Biochemist: The target is TtgR, an HTH-type transcriptional regulator: MRRTREDALKTRDQILDAAEVTFFEHGFSHTSLAQIAGHAGLTRGAIYGHFKNKCEVFNAMAERVKLPMEMLVTATFDPREADPLGRIRDLFMFCLAKAAIEPHSRRVFEVLFTKCEYTQDMAPVLERQRIAARDGRSRMELGLRNAIDKGQLPRELDTARAAGVMQMFLGGVLRHWLLDYGSVDLPRDAKLLADACIGMLKNSPALKRQEMPAE

The starting design is a 66-residue minibinder: MSERKKKDLKRQLRSFAKSISLFSDEDFREILKQYAKFLLEVYGDSDDLKELAEELIEELEEERRR

Predicted structure:
């Protein structure tokens, strides 16, 4: 055995760490596997031992950063959770926290939101991001339904629309902040933004299911 | 005013600890500390709030071990 599983996982993380820096500095289009390898102190061949191409490296980088948030989503739809709306609020706040205070996550979010050019050669990245966004909305609907079942949100809430609006709201806040750090005072405004989002879920007529005509 | 911020900080940090209850012991501590650092920026990084956060993190880690 030339390599243990622990050694392989360590090398994989080295590649992803280098990719975060390299994609941040150059963007997706102007980053090569050779540049990533050079930053990691590895050969390009070592990268091919773990990843087929640049798109696979990018997708793995993005997935690694998102994993803790995906775990928090699970808490929102656990049927034994007494406060699913509280778990949803915590998830919203945590996403802002990761961007605001954790440099590795900030770099990845900045690349995802501001430094990707969606050309044909990025098609596998775009497809993975579309799937992840759809899965995220579907899981949030489960959390919203759990909150409805616990009496925290209106029974008539359109969970698909609400999940979509939440995703657009959070994404918009992050994107504007990452494009211009003065545009939003994160973290000062984070609590207000989270409360605004929760207020929409509780009180907005626009997020209620449309009633079918009686006839 | 300071008491309102302390109450809010405690509430949010306790709530968040529940959201990450299924994380490993190492990840729980690290993530909770990161979130506490964020909350201190939200409420103001006074010595009183920092001490409160540190004490509460230790309390939450002990409660988790039971």
């Amino acid at each position: 055995m030339r390599r243990t599983r622990e050694d392989a996982l360590k090398t994989r993380d080295q590649i992803l760490d280098a990719a975060e820096v390299t994609f941040f500095e150059h963007g997706f289009s102007h980053t090569s596997l050779a540049q990533i390898a050079g930053h990691a102190g590895l050969t390009r061949g070592a990268i091919y031992g773990h990843f087929k191409n640049k798109c696979e490296v990018f997708n793995a980088m993005a997935e690694r950063v998102k994993l803790p948030m995906e775990m928090l989503v699970t808490a929102t739809f656990d049927p034994r959770e007494a406060d699913p709306l509280g778990r949803i609020r915590d998830l919203f706040m945590f996403c802002l926290a990761k961007a605001a205070i954790e440099p590795h996550s900030r770099r990845v979010f900045e690349v995802l939101f501001t430094k990707c050019e969606y050309t044909q050669d990025m098609a596998p990245v775009l497809e993975r991001q579309r799937i992840a966004a759809r899965d995220g909305r579907s899981r949030m609907e489960l959390g919203l339904r759990n909150a409805i079942d616990k009496g925290q949100l209106p029974r008539e809430l359109d969970t698909a629309r609400a999940a979509g609006v939440m995703q657009m709201f959070l994404g918009g806040v992050l994107r504007h902040w990452l494009l211009d750090y003065g545009s939003v005072d994160l973290p000062r405004d984070a609590k207000l933004l989270a409360d605004a989002c929760i207020g929409m879920l509780k009180n907005s007529p626009a997020l209620k299911r449309q009633e079918m005509p009686a006839e | 005013m300071s008491e309102r911020k302390k109450k809010d900080l405690k509430r949010q940090l306790r709530s968040f600890a529940k959201s990450i209850s299924l994380f490993s012991d190492e990840d729980f501590r690290e993530i909770l500390k990161q979130y506490a650092k964020f909350l201190l920026e939200v409420y103001g990084d006074s010595d009183d709030l920092k001490e409160l956060a540190e004490e509460l993190i230790e309390e939450l880690e002990e409660e988790r071990r039971r």

How does it sit on the target?

Structural biologist: The structures and binding outcomes here are all computed predictions, not measurements. On the binder's first helix, Ser15 and Ser19 hydrogen-bond to target Arg87 and Asp90, and Gln12 to target Arg89. Binder Phe16, Ile20 and the loop residue Phe23 gather around target Leu72. The second helix lays Ile31, Tyr35 and Phe38 along a largely nonpolar target surface that includes Phe94, Ala97, Ile101 and Pro187.

Biochemist: How does the Q34E candidate bind compared with this starting baseline?

Structural biologist: It is predicted to bind more weakly. Gln34, on the binder's second helix, grazes target Ile101 and Glu102. A negative charge there may be repelled by Glu102, though the candidate has no reliable pose to confirm that. Gln34 stays.

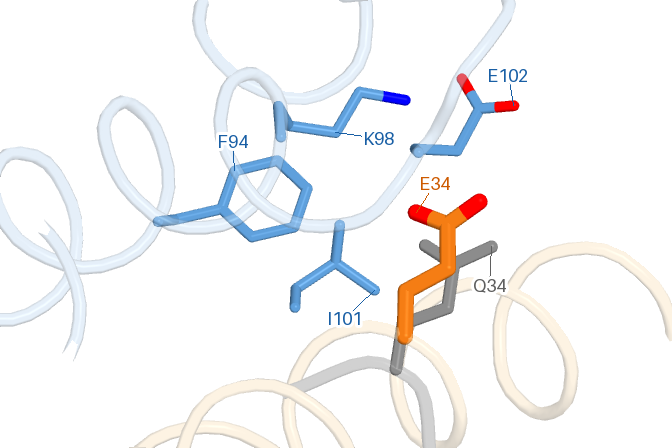
Q34E, with the old side chain gray, the new one orange, and target Phe94, Lys98, Ile101 and Glu102 blue. The close-ups each come from a single predicted structure, whose polar contacts are dashed; the text goes by what most predictions agree on, which may be fewer bonds.

Biochemist: Would Q12E hurt the binder's grip?

Structural biologist: No, it is predicted to improve it. The hydrogen bond from binder Gln12 to target Arg89 becomes a salt bridge. Glutamate has about the same reach and adds a complementary charge, which probably explains the gain. Q12E joins the baseline.

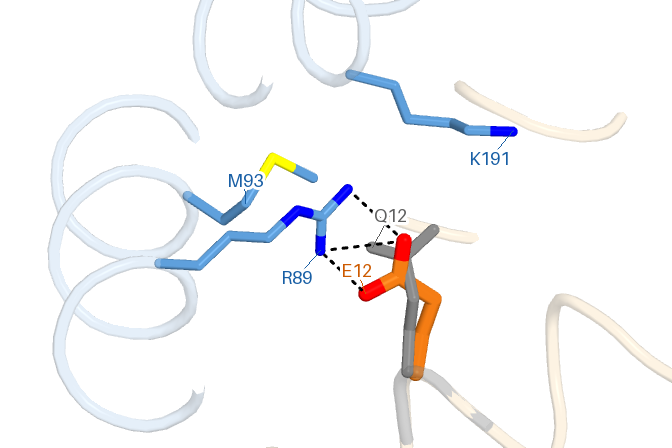
Q12E with target Arg89, Met93 and Lys191.

Biochemist: Does S15Y tend to improve or spoil binding?

Structural biologist: It spoils predicted binding badly. Binder Ser15 hydrogen-bonds to target Arg87 and Asp90, whereas the tyrosine candidate cannot be placed with confidence. Tyrosine keeps a hydroxyl, but on a ring that is probably too large for the spot. The serine stays.

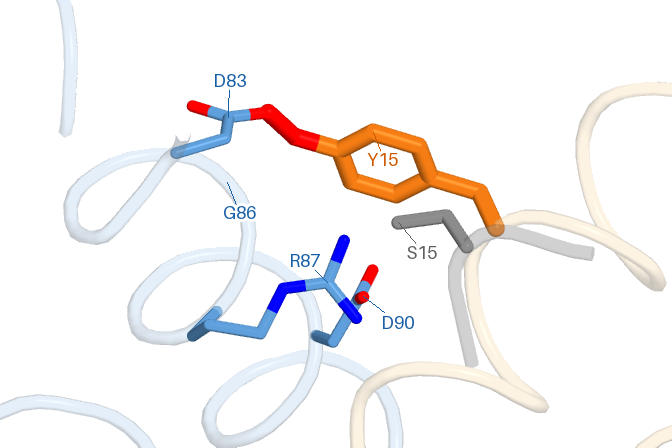
S15Y with target Asp83, Gly86, Arg87 and Asp90.

Biochemist: How does S15R compare with the baseline?

Structural biologist: It is expected to bind far more weakly, and is dropped. No dependable pose emerges. Arginine could in principle pair with target Asp90, but would also bring positive charge near target Arg87. Together with tyrosine, it suggests that bulk disrupts the serine's close hydrogen bonds.

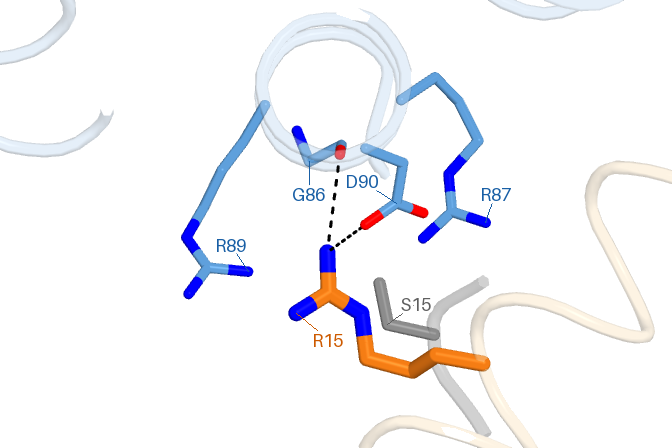
S15R with target Gly86, Arg87, Arg89 and Asp90.

Biochemist: Would E41G+V42M loosen the grip?

Structural biologist: No, the modelled grip improves, and both mutations carry forward. On the second helix, Glu41 rests against target Pro187, which glycine only skims. Val42 contacts target Pro187 and Lys191, while methionine settles against Lys191. Binder Lys18 also gains contact with target Arg87. Flexible methionine may suit the hydrocarbon stem of Lys191, but neither mutation can be credited alone.

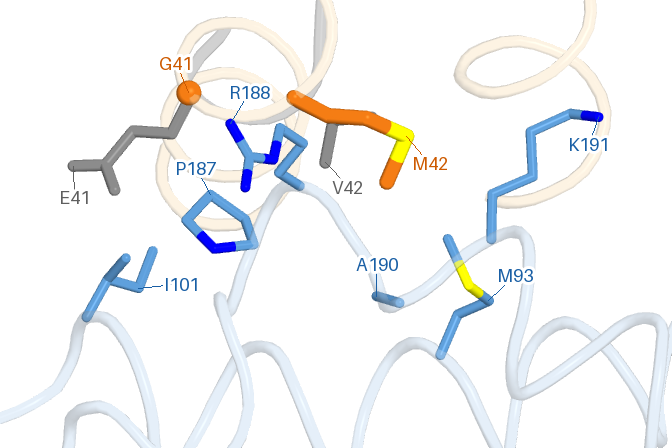
E41G+V42M with target residues including Pro187, Arg188, Ala190 and Lys191.

Biochemist: Is S15F+Y43I likely to improve binding or spoil it?

Structural biologist: It is predicted to spoil it severely, so neither is kept. In the baseline, binder Tyr43 on the second helix only brushes target Lys191, while Ser15 bonds to target Arg87 and Asp90. The candidate's placement is uncertain. Another large residue at position 15 is the likely culprit, although Y43I may contribute.

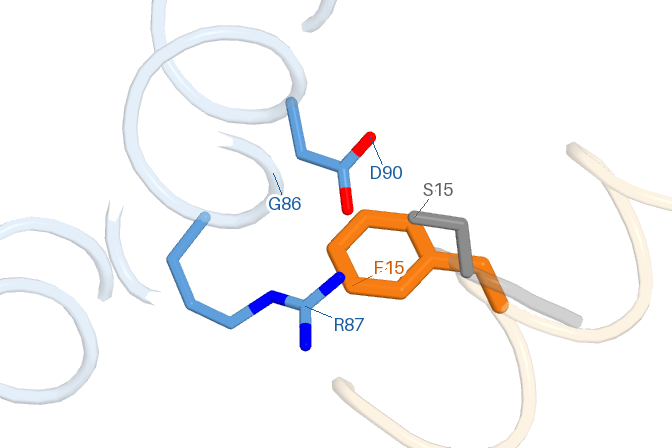
S15F, laid onto the earlier design's pose, with target Gly86, Arg87 and Asp90.

Biochemist: Describe how F38L binds relative to the baseline.

Structural biologist: Its computed binding is far weaker. Binder Phe38 nestles among target Leu96, Ala97, Ala100, Ile101, Pro187 and Ala190, and with leucine there is no convincing pose. Hydrophobicity alone seems insufficient: this patch probably needs the broad, flat ring to cover it. Phe38 remains.

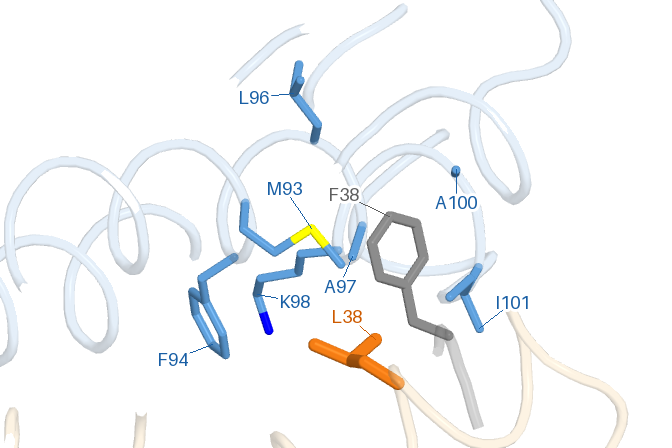
F38L with target residues including Leu96, Ala97, Ala100 and Ile101.

Biochemist: Would F16M weaken the binder's hold?

Structural biologist: No, it is predicted to strengthen it, giving a new baseline. Met16 lies against target Asp90 and Phe94, as the phenylalanine does. Elsewhere, binder Asp8 gains a salt bridge to target Lys191, while Ser15 loses its backbone hydrogen bond with target Arg87. Binder Ser19 and Tyr35 lose contact with target Leu72 and Phe94, respectively. A flexible chain may let the helix settle better, but this mixed exchange offers no clear explanation.

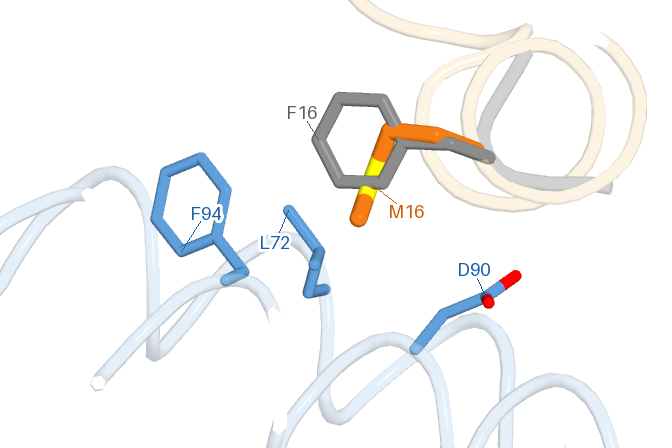
F16M with target Leu72, Asp90 and Phe94.

Biochemist: Tell me whether K18V+F38G+M42R tends to help or harm binding.

Structural biologist: It harms predicted binding greatly, and the baseline stands. Binder Lys18 leans on target Arg87, Met42 on target Pro187 and Lys191, and Phe38 on its nonpolar patch. The candidate has no trustworthy pose. Given F38L, removing the ring could be enough, but the effects cannot be separated.

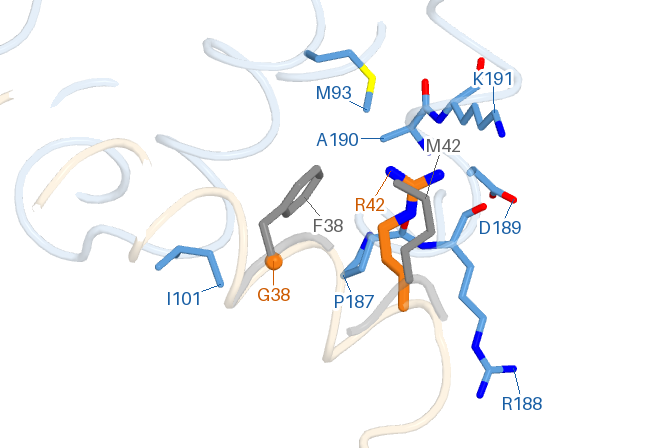
F38G+M42R, laid onto the earlier design's pose, with target residues including Ile101, Pro187 and Lys191.

Biochemist: How does E51R bind next to the baseline?

Structural biologist: About equally well in the predictions. Position 51 is on the binder's third helix, where neither side chain makes lasting contact with the target, presumably why reversing the charge matters so little. Glu51 is retained.

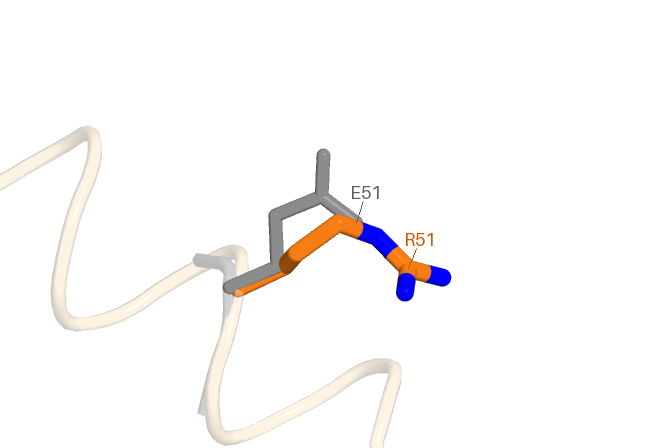
E51R, with no target residue close enough to be drawn.

Biochemist: Would I31F hurt the grip?

Structural biologist: No, binding is expected to hold roughly steady. The ring keeps isoleucine's contact with target Phe94 and also reaches target Lys98. Binder Met16, Ser19 and Ile20 pick up target Met93, Leu72 and Phe94, respectively, but binder Asp8 loses its salt bridge and Lys37 leaves target Ile101. The gains and losses may cancel, and the baseline keeps Ile31.

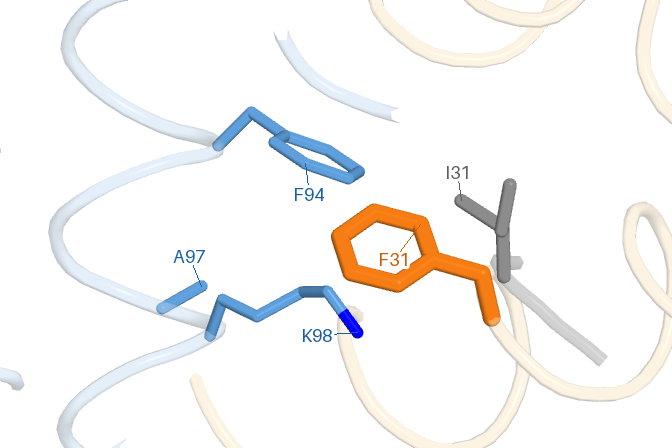
I31F with target Phe94, Ala97 and Lys98.

Biochemist: Does D8G+F38L improve binding or spoil it?

Structural biologist: It spoils modelled binding by a wide margin, and is set aside. It removes both the first helix's salt bridge from Asp8 to target Lys191 and the binder's Phe38 ring, leaving no reliable pose. Since F38L is very damaging alone, this says little about Asp8.

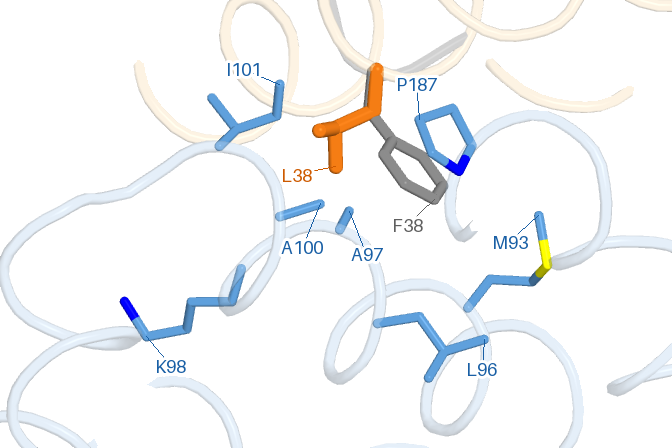
F38L, laid onto the earlier design's pose, with target residues including Leu96, Ala97, Ile101 and Pro187.

Biochemist: Describe how I20V compares with the baseline.

Structural biologist: It is predicted to bind much as the baseline does. Both side chains touch target Leu72, and binder Ser15 regains its backbone hydrogen bond with target Arg87. Isoleucine's extra carbon seems dispensable, but with no clear gain, the mutation is not adopted.

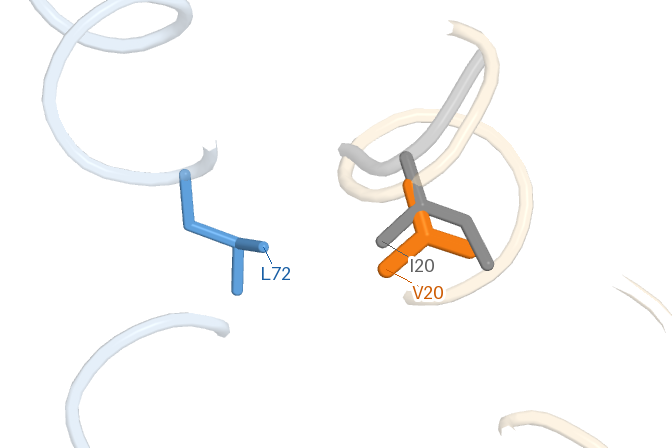
I20V with target Leu72.

Biochemist: Would K5D+I20L cost the binder any grip?

Structural biologist: No, the computed grip improves, and the pair enters the baseline. Position 5, early in the first helix, has no stable target contact either way. Leu20 touches target Leu72 more lightly than isoleucine does, but binder Ser19 now meets Leu72, binder Leu22 meets target Thr74, and the Ser15 backbone bond with target Arg87 returns. The helix may seat better, though which mutation is responsible is unresolved.

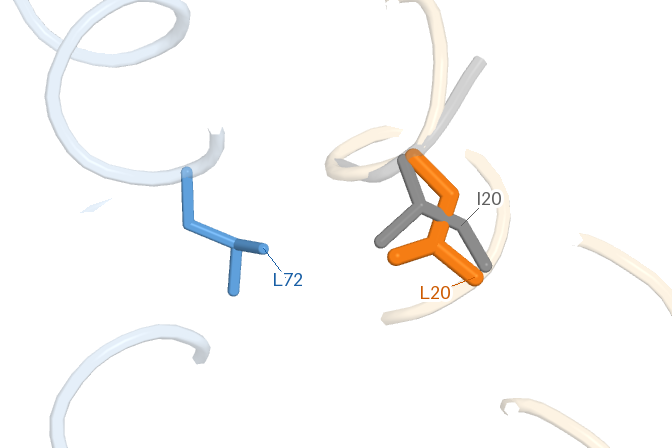
I20L with target Leu72.

Biochemist: Does S19K+Q34A tend to improve or spoil binding?

Structural biologist: It is expected to spoil it badly, so both are dropped. Binder Ser19 touches target Leu72 and hydrogen-bonds to target Arg87 and Asp90, while Gln34 rests on target Ile101. The candidate cannot be positioned reliably. Lysine may crowd the serine's site and repel Arg87, but losing Gln34 could matter too.

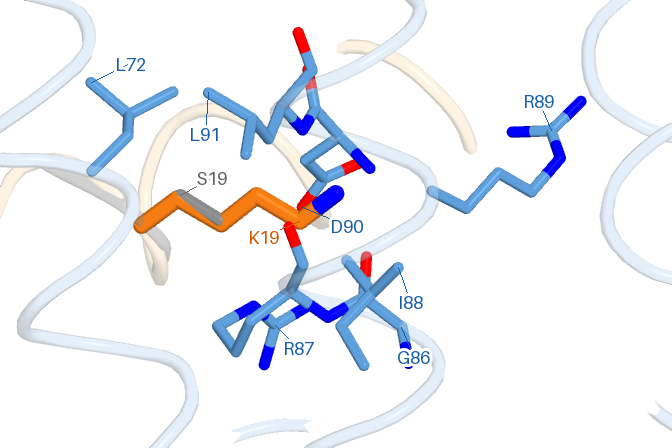
S19K, laid onto the earlier design's pose, with target residues including Leu72, Arg87 and Asp90.

Biochemist: How does L9F+I31N+K37E bind compared with the baseline?

Structural biologist: It is predicted to bind more tightly, and all three are kept. Asn31 preserves isoleucine's contact with target Phe94 and adds a hydrogen bond to target Lys98, which binder Gln34 now bonds to as well. Glu37 rests on target Ile101 as lysine does, and position 9 on the first helix has no persistent target contact before or after. Binder Leu20 gains target Phe94, while Ser15 loses its backbone bond. Polar partners for Lys98 plausibly help, but no mutation is isolated.

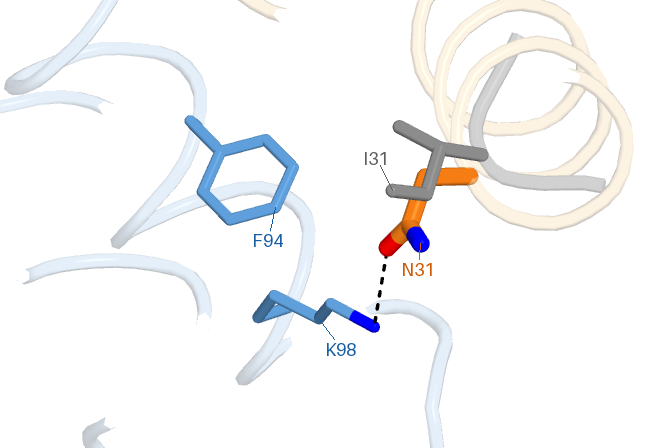
I31N with target Phe94 and Lys98.

Biochemist: Which design is best overall?

Structural biologist: That candidate, whose predicted binding is far better than the starting design's, with a confidently modelled interface. It carries K5D+L9F+Q12E+F16M+I20L+I31N+K37E+E41G+V42M: MSERDKKDFKRELRSMAKSLSLFSDEDFRENLKQYAEFLLGMYGDSDDLKELAEELIEELEEERRR

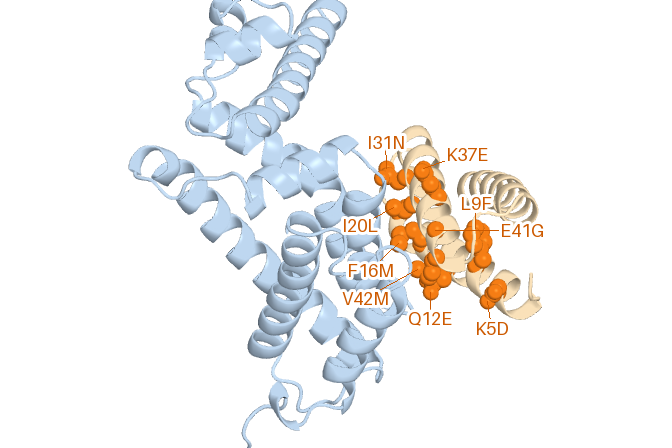
The final complex, with the target pale blue, the binder pale orange and side chains that differ from the start as orange spheres.

Biochemist: What does this target want from a binder?

Structural biologist: On the first helix, the predictions favor small hydrogen-bonding serines at 15 and 19 against target Arg87 and Asp90. They favor glutamate at 12 to pair with target Arg89, despite the nearby negative charge of Asp90, and methionine over phenylalanine at 16, beside target Phe94. Binder position 20 accepts several aliphatic side chains, while Phe23, never varied, covers target Pro68, Met71 and Leu72.

On the second helix, they favor the Phe38 ring on the nonpolar patch around target Ala97, Ile101 and Pro187, flanked by binder Tyr35 and Met42. Binder Asn31 and Gln34 supply neutral polar partners for target Lys98, although the support for Asn31 and Met42 comes only from combined mutations.

The predictions argue against bulky residues at binder position 15, a smaller side chain at 38, a negative charge at 34 and, less certainly, lysine at 19.